# A nanobody against an HPt domain-containing protein

Target, the HPt domain-containing protein from Tyzzerella sp. An114 (possibly one domain of it): MPMILKELSEILNIDLATTVARFGNNEMLFVRFIKKFPNDKTYSALCEAVENKDYKAIETSAHTLKGIAANLGLSEIQSFSDNIVIAVRNEKYDDIGELFVTLKSVYQKAIDAISCLE

Starting nanobody, numbered sequentially rather than by an antibody scheme: EVKLVESGGGLVQPGGSLRLSCAASGSGDDIEVGGWYRQTPGKQRDLVADIYDDGEMGYGDSVKGRFTISRDNTKNTVYLQMNSLKPEDTAVYYCYGVNELMQPYWGQGTQVTVSS

Folding the sequences together gives this model.
């Protein structure tokens, strides 16, 4: 079922006023950008890095995903990506598996919601 | 800092044509120029045309069939061919771009005036 931007923002806890301001106060431009998020390859790069236990690639991919999420107002993805970056920087490598499961959950929630956006 | 530079605006008679261009200036950033919005005084910016990552193009309803957007990836430059111009096309035309973090960038705008 199609949904409008206000409904998406409630599901994903997006601060629309602050976020849309970054897009020239143009909601349709923001919608165009957030619809690109599911096609961005950063998450799949992170998935591959976690599988390979490539901690430098994990840090790089998670840091990029944090930045993308911040610009799109995806606060949960931003926060859990940041947790992975912090874990790598503190050499808490054993924590990454559980942190990634949590990130995967909020990522899938976002993708599902965005796929319903008009 | 990366800057987007619009060119090609100006004064033209109804029925005329203009070609706008937009390029990223400065060094080294992965800014992809994405398209054009326009703004008249007292109104929000409206979509004119853009190009998606997969090459699909979007146009505002009022310009479809008259305007054509194109991209030269070797120069990271986007062009807007505006044909059959009407007085209601009078506006400041802004190009925009996006970096790999989906952060938007805007140009300073170029004035297009359609008047007899």
């Amino acid at each position: 079922m199609p949904m409008i931007l206000k409904e998406l923002s409630e599901i994903l806890n997006i601060d629309l006023a602050t976020t849309v301001a970054r897009f020239g106060n143009n909601e349709m431009l923001f919608v165009r950008f957030i619809k690109k998020f599911p096609n961005d390859k950063t998450y799949s790069a992170l998935c591959e890095a976690v599988e390979n236990k490539d901690y430098k690639a994990i840090e790089t991919s998670a840091h990029t995903l944090k930045g993308i999420a911040a610009n799109l107002g995806l606060s949960e993805i931003q926060s859990f990506s940041d947790n992975i970056v912090i874990a790598v920087r503190n050499e808490k490598y054993d924590d990454i598996g559980e942190l990634f499961v949590t990130l995967k959950s909020v990522y899938q929630k976002a993708i599902d919601a965005i796929s319903c956006l008009e | 800092e990366v800057k987007l530079v619009e060119s090609g605006g100006g004064l033209v008679q109804p029925g005329g044509s203009l070609r706008l261009s937009c390029a990223a200036s400065g060094s080294g950033d992965d800014i992809e120029v994405g398209g054009w919005y326009r703004q008249t005084p007292g109104k929000q910016r409206d979509l004119v045309a853009d190009i998606y990552d997969d090459g699909e193009m979007g146009y505002g309803d009022s310009v479809k069939g008259r305007f054509t957007i194109s991209r030269d990836n070797t120069k990271n430059t986007v062009y807007l061919q505006m044909n059959s111009l009407k007085p209601e096309d009078t506006a400041v035309y802004y190009c925009y771009g996006v970096n790999e973090l989906m952060q938007p960038y805007w140009g300073q705008g170029t004035q297009v005036t359609v008047s007899s």

All structures and changes in binding described here were computed, not measured.

## Round 1: p.Gln103Lys

The predicted affinity with p.Gln103Lys was flagged as sharply up. In the binder's CDR3, Gln103 had only grazed target Asn71, whereas lysine packed against it, perhaps helped by its longer aliphatic stem. Binder Tyr52 lost its hydrogen bond to target Arg32, but the variant still became the parent sequence.

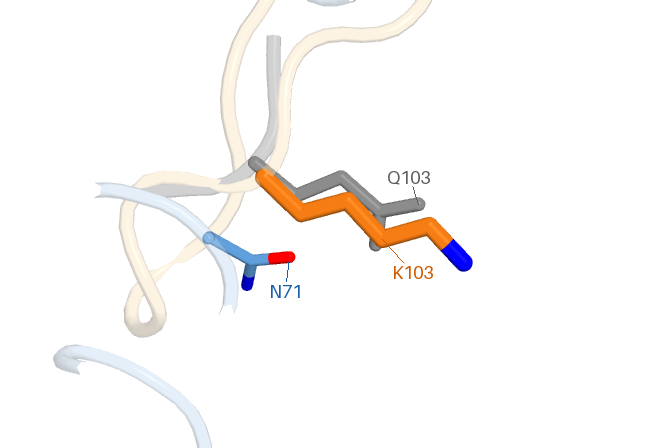
The p.Gln103Lys substitution beside target Asn71, with the old side chain in gray, the new one in orange and target residues in blue. Here and below, any dashes link polar atoms that lie close in one sampled model; the description keeps to bonds found in a majority of the models.

## Round 2: p.Leu101Tyr

With p.Leu101Tyr, modelled association seemed to deteriorate. This CDR3 leucine had rested on target Thr64 and Ile68. Tyrosine kept Thr64 and the backbone hydrogen bond to target Asn71, but exchanged Ile68 for Gly67. A rigid ring may have fitted this helical surface less well than an aliphatic chain. The parent sequence was kept.

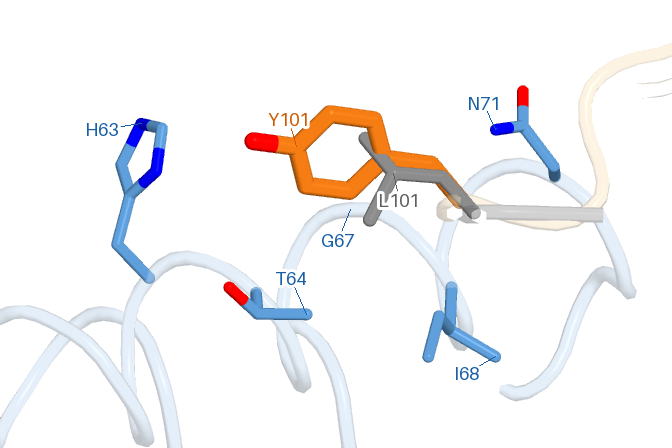
The p.Leu101Tyr substitution with target His63, Thr64, Gly67, Ile68 and Asn71.

## Round 3: p.Gly58Asn and p.Leu101Tyr

Computed against the parent sequence, p.Gly58Asn with p.Leu101Tyr was strongly negative for binding. Asn58 in CDR2 brushed target Arg32, where glycine had made no lasting contact, and Tyr101 this time retained target Ile68. Binder Tyr52 regained its hydrogen bond, but the Asp53 salt bridge to target Lys36 disappeared, as did contacts from binder Pro104 and Trp106 to target Arg22. Comparison with round 2 suggested that Asn58 added to the cost. The pair was dropped.

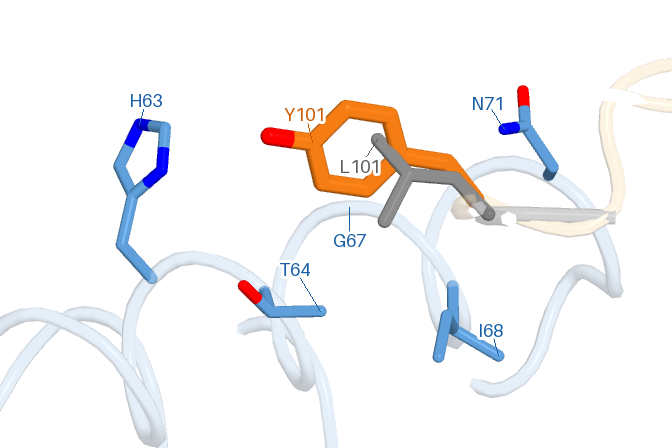
The p.Leu101Tyr substitution near target Thr64, Gly67, Ile68 and Asn71.

## Round 4: p.Asp50Arg and p.Leu101Pro

The affinity prediction for p.Asp50Arg with p.Leu101Pro fell steeply, and neither was kept. The complex could not be placed reliably, so the new contacts were unknown. Arginine put a like charge where binder Asp50 had paired with target Arg32, while proline removed leucine's reach and constrained the CDR3 backbone. Either could have been responsible.

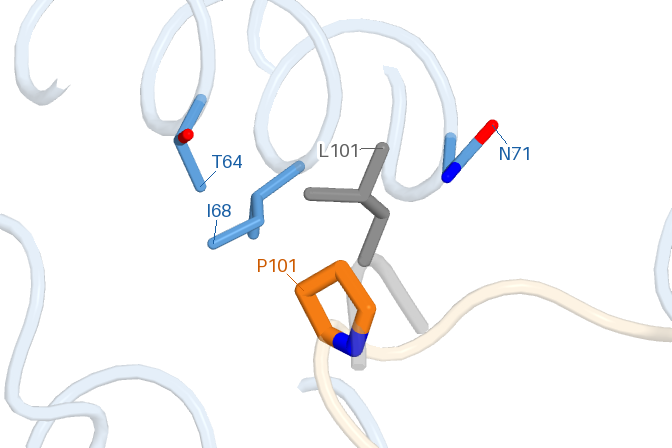
The p.Leu101Pro substitution with target Thr64, Ile68 and Asn71.

## Round 5: p.Glu56Asp

With p.Glu56Asp, predicted association appeared to weaken. Neither acid at this CDR2 position held a steady contact with the target, so the contacts offered no explanation. The parent sequence stood.

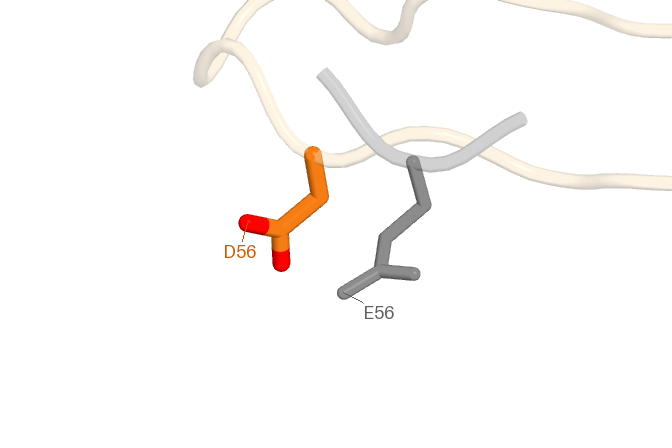
The p.Glu56Asp substitution, with no target residue close enough to draw.

## Round 6: p.Tyr52Phe and p.Leu101Tyr

Relative to the parent sequence, p.Tyr52Phe with p.Leu101Tyr was computed to be negative for binding. Phe52 in CDR2 kept tyrosine's packing on target Arg32 and added Lys36, while Tyr101 again traded target Ile68 for Gly67. The binder's Asp53 salt bridge and its Pro104 and Trp106 contacts with target Arg22 were lost. Tyr101 alone had also fared worse, leaving the role of Phe52 unclear. Both were discarded.

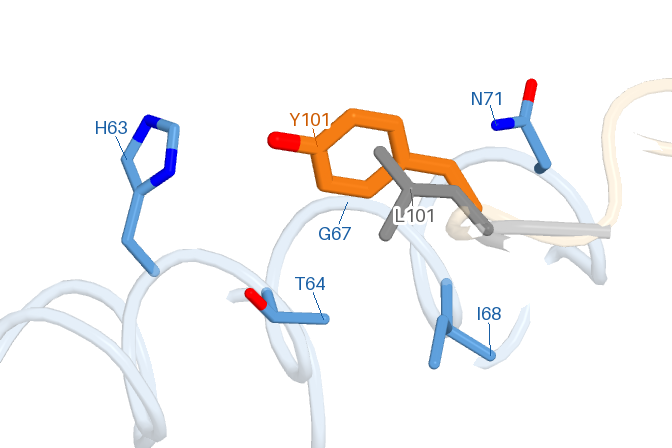
The p.Leu101Tyr substitution alongside target Thr64, Gly67, Ile68 and Asn71.

## Round 7: p.Asp53Thr

Predicted affinity was flagged as far down for p.Asp53Thr, which was not retained. Neutral threonine in CDR2 could not replace the salt bridge to target Lys36, and binder Trp106 lost its hydrogen bond to the target's Arg22 backbone. New contacts from binder Tyr52 to target Arg32 and Lys36 did not compensate. Negative charge near this basic patch probably mattered.

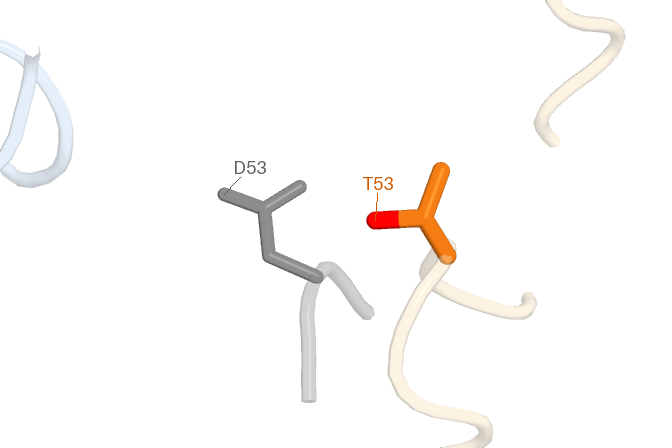
The p.Asp53Thr substitution, with the old binder laid onto the new pose and no target residue close enough to draw.

## Round 8: p.Glu100Arg, p.Leu101Tyr and p.Met102Ala

With p.Glu100Arg, p.Leu101Tyr and p.Met102Ala in CDR3, modelled association seemed to deteriorate greatly. Arg100, like the glutamate, only skimmed the target, and Tyr101 again missed target Ile68. Met102 had reached target Lys36, Asp40 and Leu72, but alanine merely brushed Phe23 and Asn71. That lost packing was a plausible cause, although this round did not isolate it. The parent sequence remained.

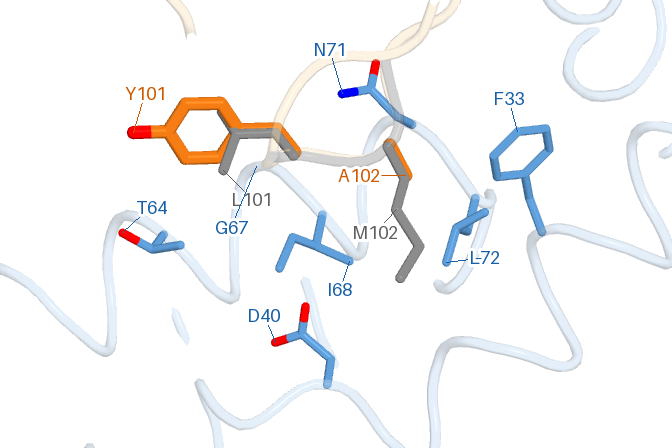
The p.Leu101Tyr and p.Met102Ala substitutions with target Phe33, Asp40, Thr64, Gly67, Ile68, Asn71 and Leu72.

## Round 9: p.Leu101Asn

Computed against the parent sequence, p.Leu101Asn was heavily negative for binding and was set aside. Asparagine preserved the backbone hydrogen bond to target Asn71 but gave up the packing on Thr64 and Ile68. The backbone bond apparently could not make up for losing a nonpolar side chain.

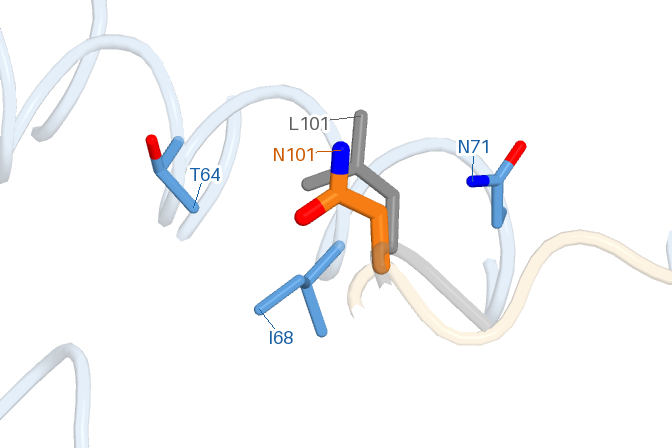
The p.Leu101Asn substitution with target Thr64, Ile68 and Asn71.

## Round 10: p.Tyr52Asn

The affinity forecast for p.Tyr52Asn went down. Tyrosine had lain against target Arg32, whereas the smaller asparagine found no stable contact. An aromatic ring may have suited this edge of the interface better, and the parent sequence kept it.

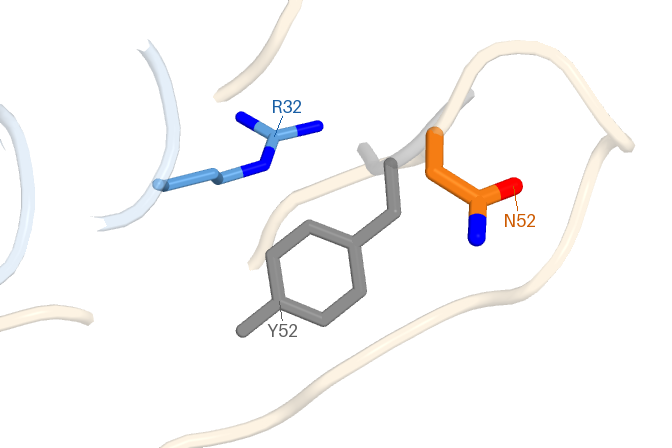
The p.Tyr52Asn substitution beside target Arg32.

## Round 11: p.Tyr52Leu, p.Lys103Ala and p.Pro104Thr

With p.Tyr52Leu, p.Lys103Ala and p.Pro104Thr, predicted association appeared much poorer. Packing dwindled to glancing contact between Leu52 and target Arg32, and between Ala103 and target Asn71. Thr104 stayed on target Phe23 and replaced proline's packing on Arg22 with a hydrogen bond to its backbone. Binder Trp106 lost its own bond there, and binder Leu101 left target Thr64. The blame could not be apportioned, and none was carried forward.

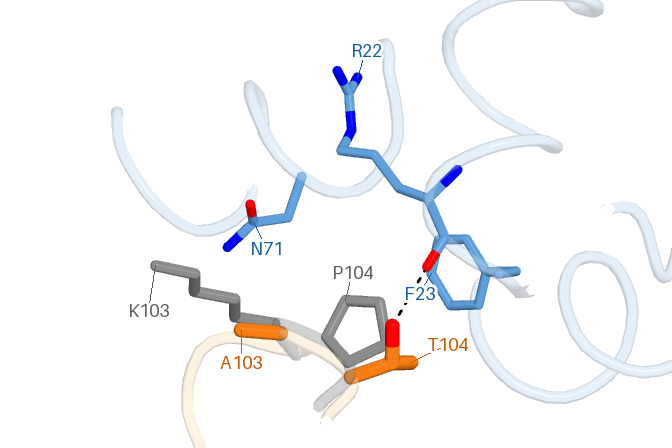
The p.Pro104Thr and p.Lys103Ala substitutions with target Arg22, Phe23 and Asn71.

## Round 12: p.Tyr52Phe, p.Tyr96Phe and p.Leu101Met

Against the parent sequence, the combination of p.Tyr52Phe, p.Tyr96Phe and p.Leu101Met was computed to be positive for binding. Met101 kept leucine's contacts and added target Gly67, perhaps because its flexible chain could follow the helix. Phe96 in CDR3 stayed on target Leu29 and Phe33 without tyrosine's hydrogen bond to Arg32, while Phe52 lost steady contact.

Binder Tyr37 left target Asn26, and the Asp53 salt bridge disappeared, suggesting that this particular pairing was dispensable. No single substitution could take the credit, and all three entered the parent sequence.

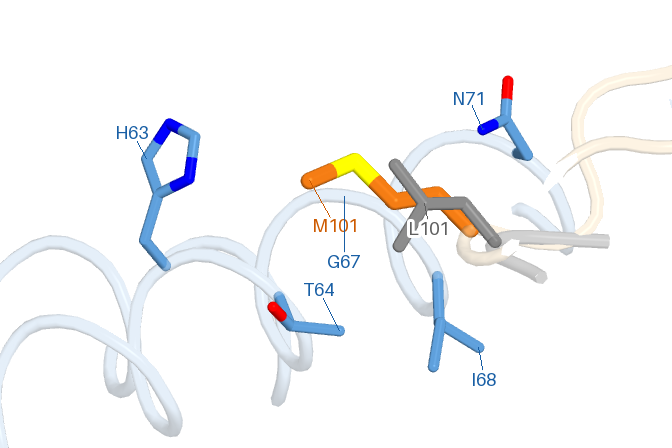
The p.Leu101Met substitution with target His63, Thr64, Gly67, Ile68 and Asn71.

## Round 13: p.Phe52Tyr and p.Glu56Asp

Predicted affinity was flagged as up for p.Phe52Tyr with p.Glu56Asp. Neither position had been steadily engaged. Now the restored Tyr52 packed on target Phe33, and Asp56 formed salt bridges with target Arg32 and Lys36. Binder Asp54 also paired with Lys36 and binder Phe96 reached target Phe23, although framework Arg45 lost a backbone hydrogen bond to target Gly24.

Since p.Glu56Asp had fared worse in round 5, any benefit from it seemed to depend on the surrounding sequence. This variant became the parent sequence.

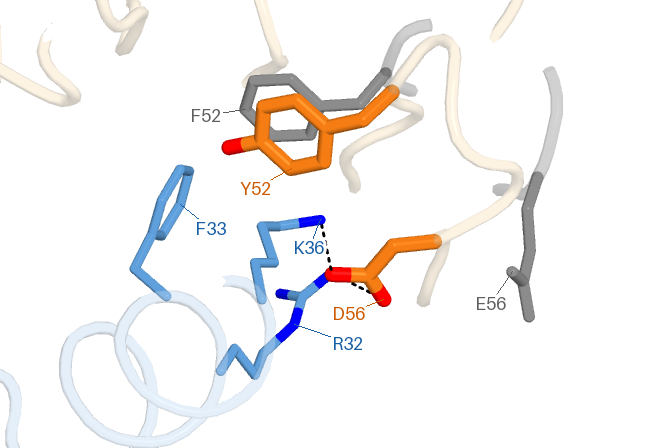
The p.Phe52Tyr and p.Glu56Asp substitutions with target Arg32, Phe33 and Lys36.

## Round 14: p.Glu32Asp and p.Phe96Tyr

With p.Glu32Asp and p.Phe96Tyr, modelled association seemed to decline severely. Binder position 32, in CDR1, had no steady contact before or after. Tyr96 lost target Phe23, possibly because its hydroxyl suited the nonpolar patch less well. Binder Tyr52 moved from target Phe33 to Lys36, Asp56 lost its bridge to target Arg32, and Trp106 lost its bond to target Arg22. The two substitutions were not tested separately, and both were dropped.

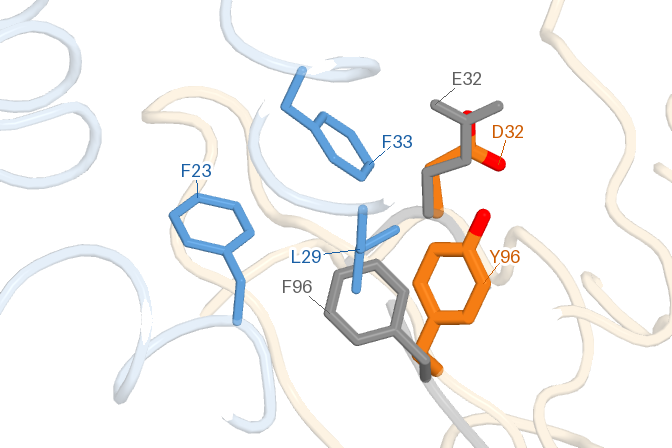
The p.Phe96Tyr and p.Glu32Asp substitutions, shown with target Phe23, Leu29 and Phe33.

## Round 15: p.Asp50Glu and p.Phe96Trp

Computed against the parent sequence, p.Asp50Glu with p.Phe96Trp was strongly negative for binding. Glu50 kept the salt bridge to target Arg32 and also packed against it, while Trp96 exchanged target Phe23 for Arg32. Binder Tyr52 shifted from target Phe33 to Arg32, and Asp53 replaced Asp54 at target Lys36. Binder Asp56 lost its Arg32 bridge, so the larger side chains may have crowded that arginine. The parent sequence was unchanged.

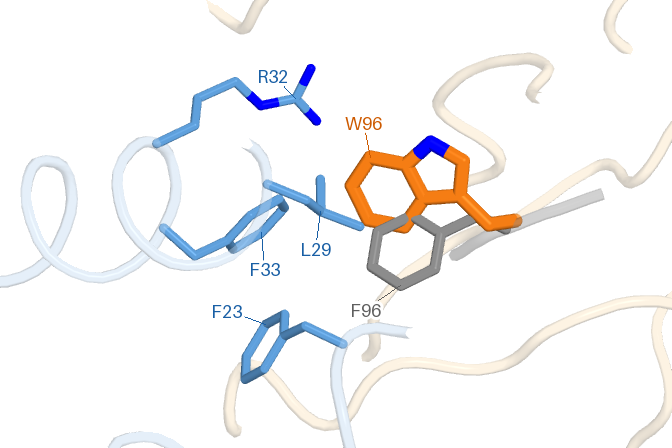
The p.Phe96Trp substitution with target Phe23, Leu29, Arg32 and Phe33.

## Round 16: p.Met102Ala

The predicted affinity for p.Met102Ala dropped sharply. Methionine had spanned target Lys36, Asp40, Ile68 and Leu72, whereas alanine retained only Leu72, and neighbouring binder Met101 lost a contact with target His63. This isolated substitution supported the suspicion from round 8 that a long side chain was needed between these helices. Met102 stayed.

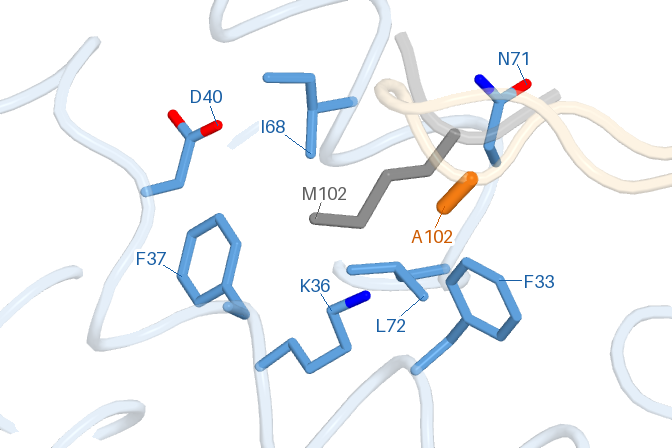
The p.Met102Ala substitution with target Phe33, Lys36, Phe37, Asp40, Ile68, Asn71 and Leu72.

## Round 17: p.Gly58Asn, p.Met101Tyr and p.Pro104Met

With p.Gly58Asn, p.Met101Tyr and p.Pro104Met, predicted association appeared far weaker. Asn58 lost glycine's faint contact with target Arg32, and Tyr101 gave up target His63 and Ile68. Met104 kept target Phe23 but swapped Arg22 for Leu29 and Phe33, perhaps competing with the binder's aromatic residues: Phe96 left Phe23 and Tyr52 left Phe33. The binder's Asp56 bridge to target Arg32 also broke. The individual effects were unresolved, and none of the substitutions was kept.

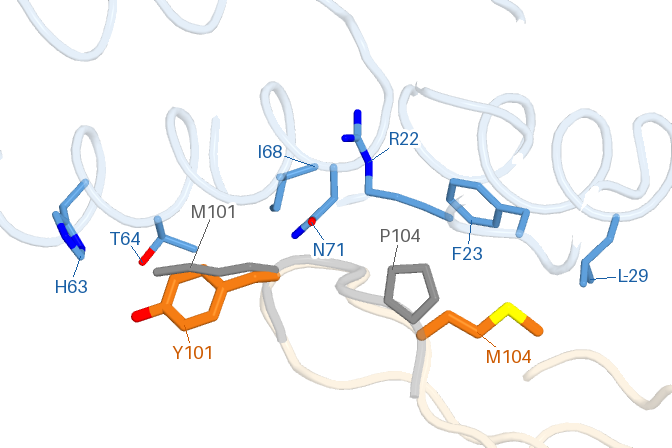
The p.Met101Tyr and p.Pro104Met substitutions with target Arg22, Phe23, Leu29, His63, Thr64, Ile68 and Asn71.

## The final design

The best design came from round 13 and carried p.Glu56Asp, p.Tyr96Phe, p.Leu101Met and p.Gln103Lys. It was predicted to bind far better than the starting nanobody, with a confidently modelled interface.

Final sequence: EVKLVESGGGLVQPGGSLRLSCAASGSGDDIEVGGWYRQTPGKQRDLVADIYDDGDMGYGDSVKGRFTISRDNTKNTVYLQMNSLKPEDTAVYYCFGVNEMMKPYWGQGTQVTVSS

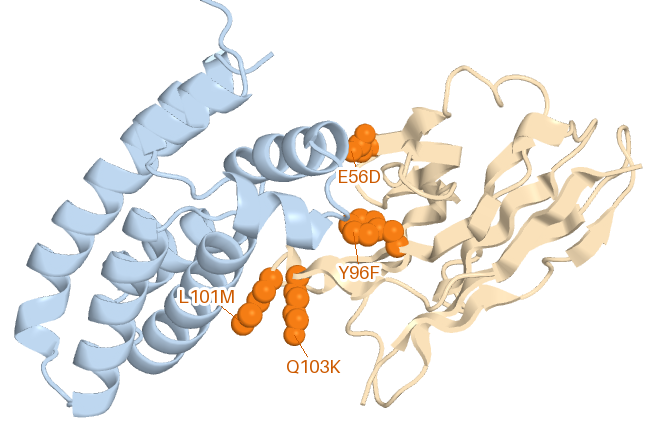
The whole final complex, with the target in pale blue, the binder in pale orange and side chains that differ from the start as orange spheres.

## What the predictions favored

The predictions favored flexible, nonpolar side chains in CDR3: Met102 reaching between target Lys36, Asp40, Ile68 and Leu72, and Met101 along target His63, Thr64, Gly67 and Ile68. Binder Lys103 against target Asn71 gave the only isolated gain.

The target's Phe23, Leu29 and Phe33 patch was best served by nonpolar and aromatic cover from binder Phe96, Val98, Pro104, Tyr52 and framework Tyr37 and Trp106. Target Arg32 and Lys36 favored an acidic CDR2, with Asp50, Asp54 and Asp56 forming the final salt bridges.

On single-substitution evidence, the predictions argued against tyrosine or asparagine at binder position 101, alanine at 102, asparagine at 52 and threonine at 53. Replacing binder Asp50, Gly58 or Pro104, or enlarging Phe96, also fared poorly, but these were only tested in combinations and remained less certain warnings.